# Side chain by side chain: a minibinder for a DUF3800 protein

The target is a bacterial DUF3800 domain-containing protein.

Target sequence: MAERLNLHIDETGNQDLSEGRYLVAVVLHDHSADIEDAIARYRARLSEAGLPDVPFHGKDLLHGNEGYANVSPGDRKRLLTQLSRFVRELPISFFALRYDGATVHNRNELEARLRRDLALLIFDSLSYFQAFDAIAVYYDNGQGAVSAALHDALDFVLAKNVADYRHADPNARRLLQVADYVCTVLRVSEDYDAGRQSRTHERFFGNRRNFTQSFKKQLDRKAFA

Starting binder sequence: SVEYMLEELLKKRKKLMRVFNALQKEVMKKPEKKRKLGTRAMRALFRKIVDAFQLMESIARNGLMGYEELMKLADNYIEEFEEEMREIREAVS

Every structure here, and every gain, loss or tie in binding, is computed rather than measured.

## 1. M17F and D51N

The first trial puts M17F and D51N into the starting binder, and the result is a large predicted loss. Originally, M17 on helix 1 rests against the target's F156, while D51 on helix 2 forms a salt bridge with the target's R116. The variant cannot be placed reliably on the target, so its contacts are unknown. A rigid ring may fit poorly where flexible methionine sits, and asparagine gives up the negative charge, but either could be responsible. The starting design remains the current lead.

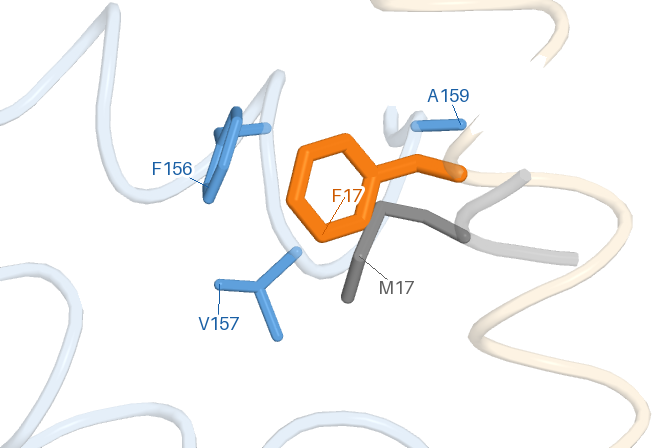
M17F, with the old side chain in gray, the new one in orange, and target residues F156, V157 and A159 in blue. Each close-up shows one of several predicted models, with close polar atoms joined by dashes; a bond that most other predictions lack is treated as absent in the text.

## 2. K14L and F46W

With K14L and F46W, computed binding goes down sharply. In the current lead, K14 hydrogen-bonds to the target's N161, and F46 sits in a hydrophobic patch formed by target residues A119, L120, F123, F156 and V157. No trustworthy model of the new complex emerges. Leucine's side chain cannot make that hydrogen bond, and tryptophan may be too big for the patch. Both mutations are dropped.

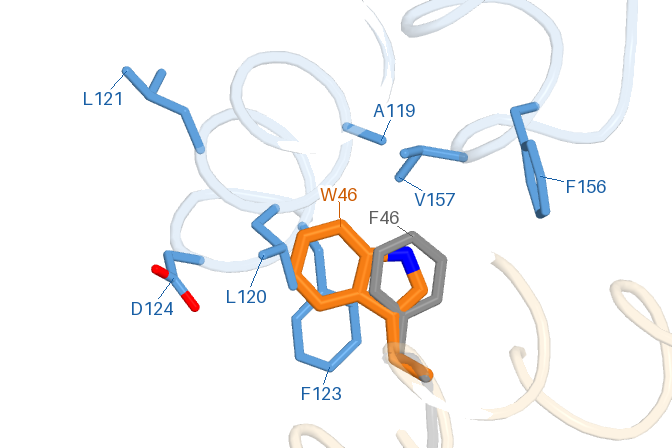
F46W laid onto the earlier design's pose, among target residues including A119, L120, F123, F156 and V157.

## 3. D51W and Q54D

Pairing D51W with Q54D on helix 2 gives a predicted loss. Position 51 gives up its salt bridge to the target's R116, and the tryptophan finds no lasting partner. Position 54 trades a hydrogen bond to the backbone of the target's A112 for salt bridges with the target's R115 and R116. An acid beside two arginines looks attractive, but the new pairings apparently do not cover what the two mutations remove. The current lead stays.

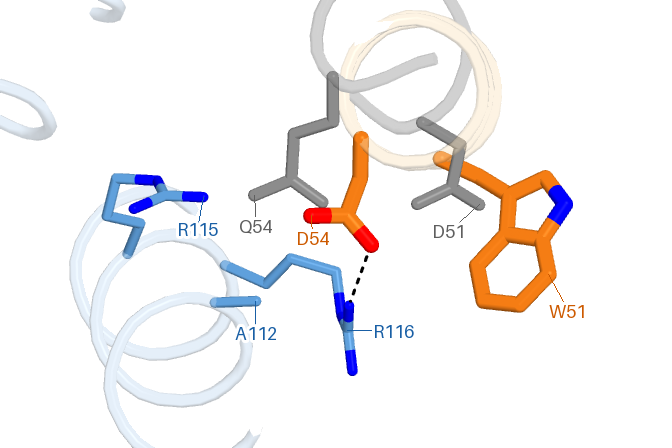
Q54D and D51W beside target residues A112, R115 and R116.

## 4. R18Q

R18Q leaves computed binding about level. The arginine on helix 1 only grazes the target's A159, and the glutamine does the same. With so little contact, the charge at this position seems to matter little, and the mutation is not carried forward.

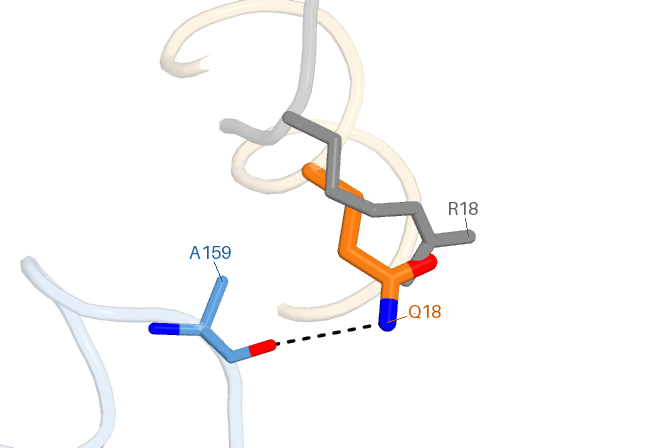
R18Q next to the target's A159.

## 5. R18K and F20Y

A large predicted loss follows from R18K and F20Y. Beforehand, the binder's F20 lies against the target's F123; afterward, the binding arrangement is too uncertain to read. Since position 18 accepts glutamine, suspicion falls on the tyrosine, whose hydroxyl could be costly to bury in a hydrophobic contact. F20Y is not tested alone, however, and neither mutation is kept.

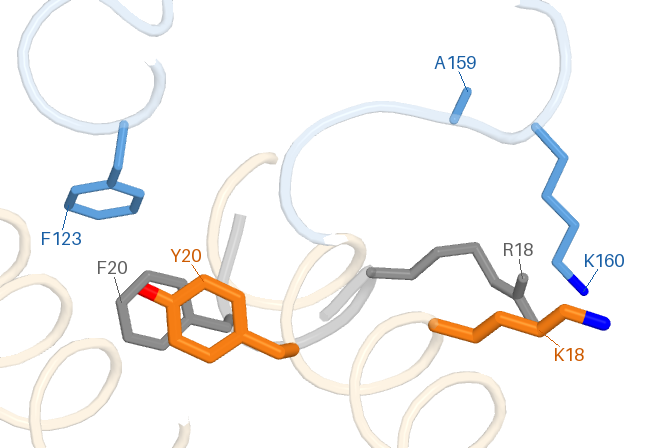
F20Y and R18K with target residues F123, A159 and K160.

## 6. R43F

On its own, R43F sends computed binding far down. This helix 2 arginine lies against the target's F123 and D124 and forms a salt bridge with the aspartate. Phenylalanine still touches both residues but cannot pair with the charge. The likely lesson is that covering D124 takes a positive partner, and packing alone is a poor substitute. R43 stays.

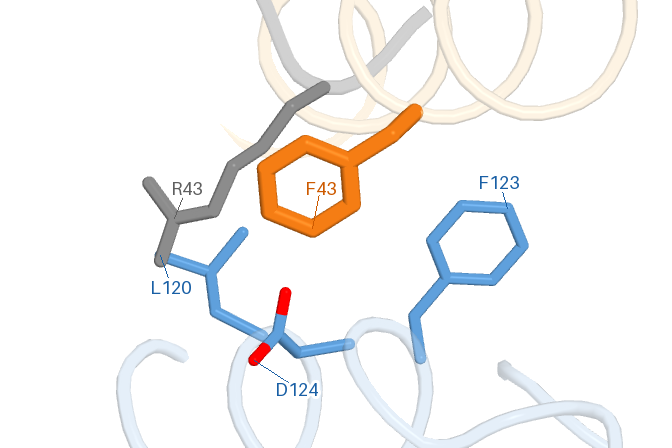
R43F with target residues L120, F123 and D124.

## 7. R13Q and N21I

Combining R13Q and N21I on helix 1 brings a steep predicted loss. In the current lead, R13 forms a salt bridge with the target's D152 and leans on its F156, while N21 hydrogen-bonds to the target backbone at V157. The variant has no dependable docked structure. Glutamine removes the charge and isoleucine the hydrogen-bonding amide, so either or both may do the damage. Both are discarded.

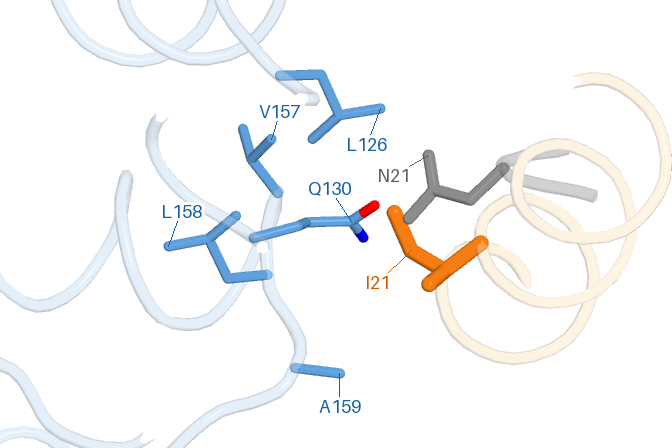
N21I among target residues L126, Q130, V157, L158 and A159.

## 8. K25W

K25W makes essentially no difference to computed binding. The lysine on helix 1 just brushes the target's Q130, whereas tryptophan settles against the target's S127. A small polar serine probably offers a large ring little to gain, so a new contact need not mean a better design. The current lead keeps K25.

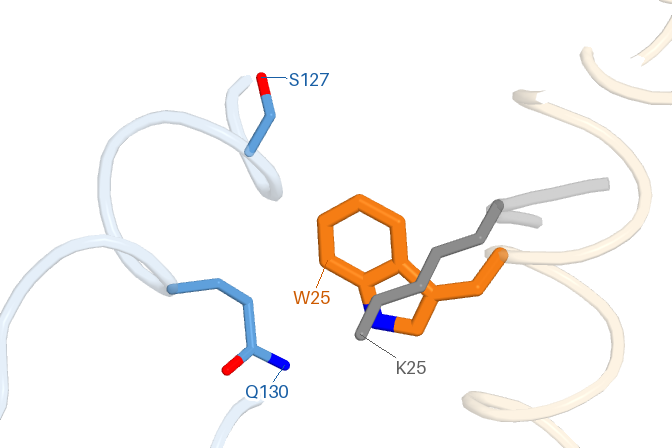
K25W near target residues S127 and Q130.

## 9. Q54E

Computed binding goes down a long way with Q54E. Glutamine's amide can donate a hydrogen bond to the backbone of the target's A112; glutamate has nearly the same shape but no donor, and rests against the target's R116 instead. The binder's E57 also loses its salt bridge to the target's R115. As in trial 3, an acid here forfeits the backbone bond, which may be worth more than added negative charge. Q54 is retained.

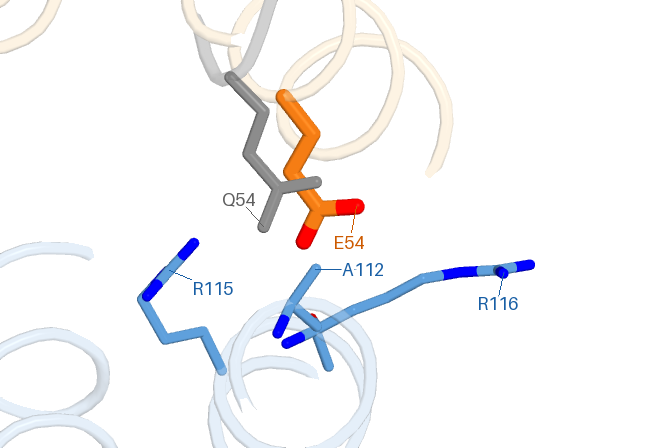
Q54E with target residues A112, R115 and R116.

## 10. R47K

R47K produces a predicted gain. The arginine on helix 2 presses against the target's R116, putting two positive charges close together. Lysine is also positive, but in this model it lies against the target's L120, which plausibly eases the repulsion while adding hydrophobic contact. Elsewhere, the binder's K14 picks up contact with the target's A159. This variant becomes the current lead.

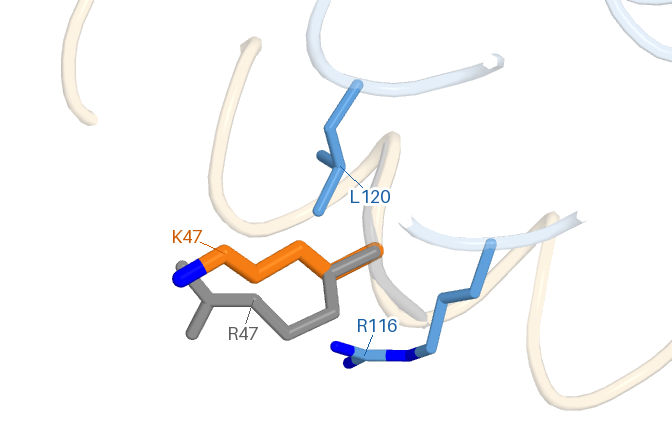
R47K beside target residues R116 and L120.

## 11. K14M and Q24F

When K14M and Q24F are added, computed binding goes up. Both helix 1 positions keep their partners: 14 touches the target's A159, and 24 touches the target's F123 and L126. Those partners are all nonpolar, so replacing a charged and a polar side chain with hydrophobic ones probably improves the chemical match. The trial does not show how the credit divides. Both join R47K in the current lead.

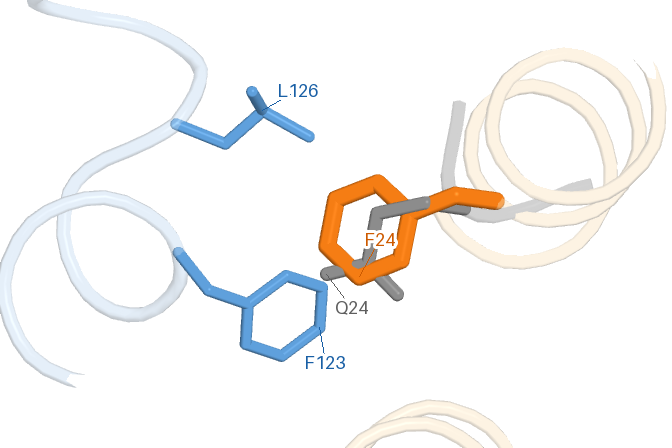
Q24F with target residues F123 and L126.

## 12. R13I and R18W

R13I together with R18W causes a large predicted loss, and the binder's placement becomes unreliable. Isoleucine cannot reproduce R13's salt bridge to the target's D152 and may not reach the target's F156 in the same way. Tryptophan adds bulk where R18 hardly meets the target's A159. This echoes trial 7 in pointing to R13, though again another mutation clouds the reading. The current lead is unchanged.

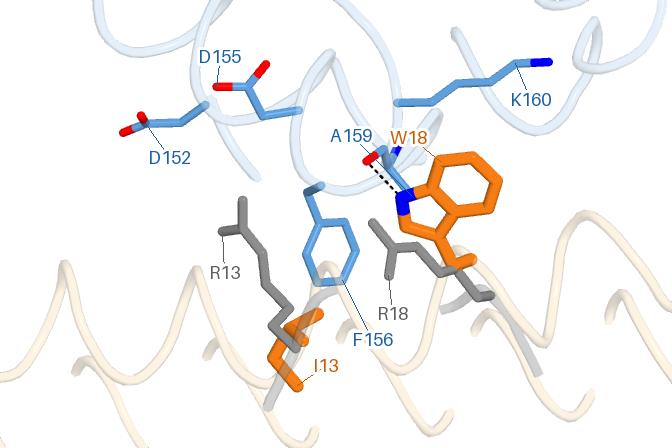
R13I and R18W with target residues D152, D155, F156, A159 and K160.

## 13. F20L and E57N

Computed binding holds roughly steady under F20L and E57N. The smaller leucine keeps only a faint contact with the target's F123, and asparagine drops the salt bridge to the target's R115.

Other contacts shift too. The binder's N21 gains a hydrogen bond to the target's Q130, F24 moves from the target's F123 to its S127, and M14 leaves the target's A159. These changes may offset one another, and the E57 salt bridge looks dispensable in this setting. Neither mutation is adopted.

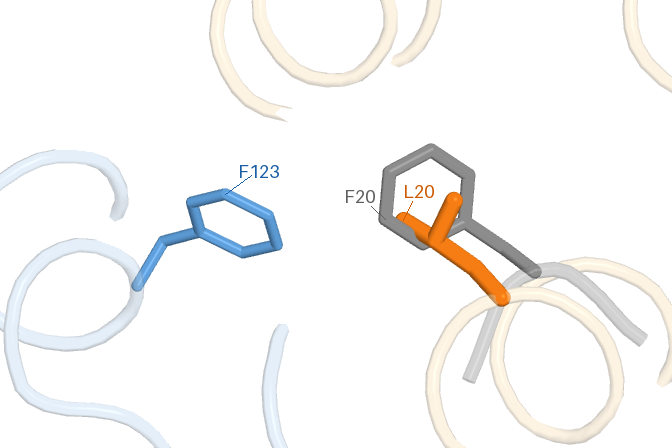
F20L next to the target's F123.

## 14. R13N and M17L

The pair R13N and M17L drives computed binding steeply down. In the current lead, both positions touch the target's F156, and R13 also pairs with the target's D152. The new complex is too uncertain to supply contacts. Short, neutral asparagine and branched leucine may cover F156 less well than the long, flexible originals, which both stay.

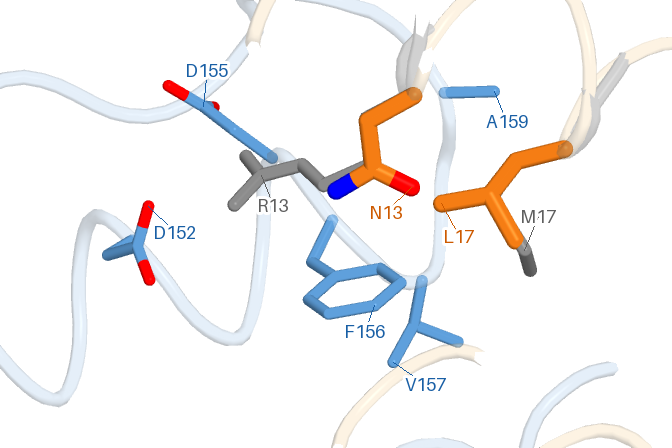
M17L and R13N laid onto the earlier design's pose, with target residues D152, D155, F156, V157 and A159.

## 15. I49Y and Q54D

On helix 2, I49Y and Q54D yield a heavy predicted loss. I49 is another of the binder residues around the target's F156, and Q54 supplies the hydrogen bond to the target's A112 backbone. Without a credible bound structure, the explanation is tentative: tyrosine may crowd F156, while aspartate cannot donate that bond. Neither goes forward.

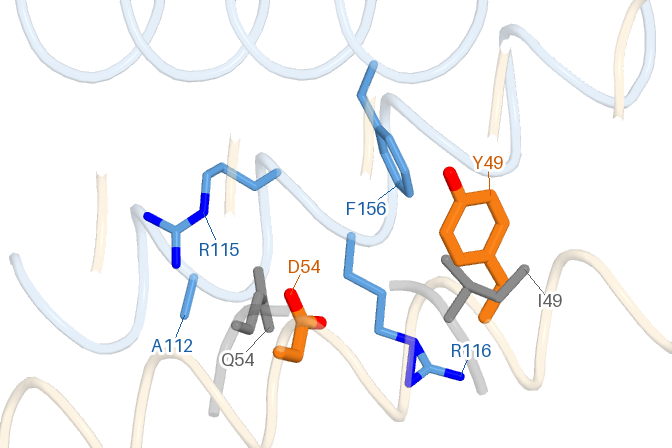
Q54D and I49Y with target residues A112, R115, R116 and F156.

## 16. F24W

F24W comes out as a predicted loss. Tryptophan meets the target's F123 and L126 just as phenylalanine does, but elsewhere the binder's M14 loses the target's A159 and K47 loses the target's L120. The larger ring may nudge the whole binder into a less favorable seat. The current lead keeps F24.

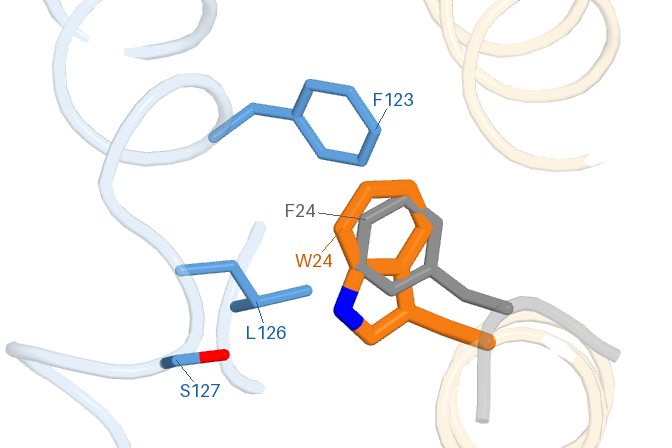
F24W among target residues F123, L126 and S127.

## 17. D51E and Q54N

With D51E and Q54N, computed binding goes down. The longer acid at 51 preserves the salt bridge to the target's R116 and adds packing against it. The shorter amide at 54 loses the backbone hydrogen bond and only skims the target's A112 and R116, and the binder's E57 separates from the target's R115. Insufficient reach at 54 is a reasonable guess, although D51E may contribute. Both are left behind.

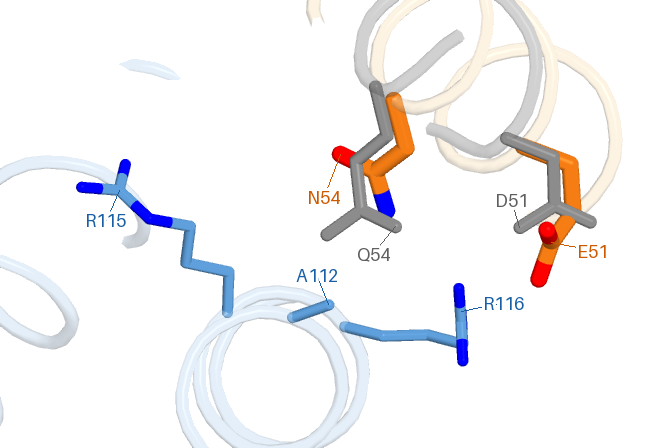
Q54N and D51E beside target residues A112, R115 and R116.

## 18. F46L

F46L delivers a predicted gain. Phenylalanine spans target residues A119, L120, F123, F156 and V157, whereas leucine touches only L120 and F123. Other binder residues gain partners, though: M42 meets the target's F123, R43 reaches its L120, and N21 hydrogen-bonds to its Q130. E57's salt bridge to the target's R115 is lost.

A smaller side chain may let the surrounding surfaces settle together, which would also fit the large predicted loss when tryptophan occupies this position in trial 2. F46L is carried forward.

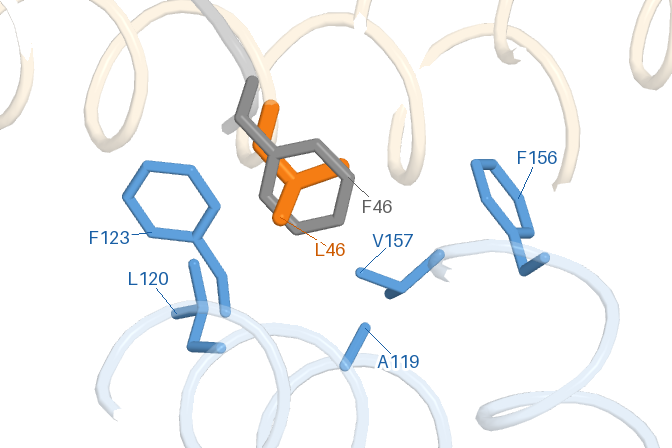
F46L among target residues A119, L120, F123, F156 and V157.

## The final design

The best design of the series carries K14M, Q24F, F46L and R47K. It shows a large predicted gain over the start, and its interface is modelled with confidence.

Final binder sequence: SVEYMLEELLKKRMKLMRVFNALFKEVMKKPEKKRKLGTRAMRALLKKIVDAFQLMESIARNGLMGYEELMKLADNYIEEFEEEMREIREAVS

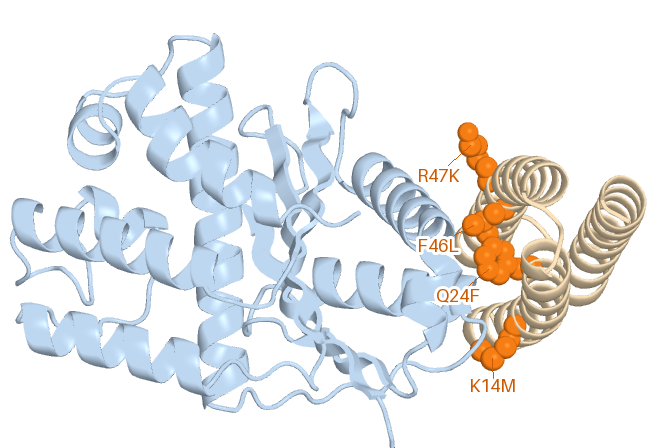
The whole final complex, with the target in pale blue, the binder in pale orange, and side chains that differ from the start as orange spheres.

## What this target wants from a binder

The predictions favor a hydrophobic center built around the target's F123 and F156. In the final model, binder residues F20, F24, M42, R43 and L46 surround F123, while R13, M17, I49 and V50 cover F156. Size matters: leucine outranks phenylalanine at 46, and phenylalanine outranks tryptophan at 24. Bulkier aromatic residues at 17, 20, 46 and 49 all accompany large predicted losses, though always alongside a second mutation.

Around that center, the favored polar residues are arginine at 43, facing the target's D124, and glutamine at 54, reaching the backbone of the target's A112. Paired mutations give weaker support for keeping an acid at 51 opposite the target's R116, asparagine at 21 for the target's V157 backbone and Q130, and arginine at 13, although the final model lacks its salt bridge to the target's D152.

Lysine is preferred over arginine at 47. It sits near the target's R116 in the final model, so relief of repulsion is at best a partial explanation. Methionine at 14 arrives together with F24 and has no clear final contact, leaving its own value uncertain. Positions 18, 25 and 57 appear more forgiving.

Above all, the predictions argue against overfilling the hydrophobic center, removing the positive charge at 43, or trading the backbone hydrogen bond at 54 for an acid.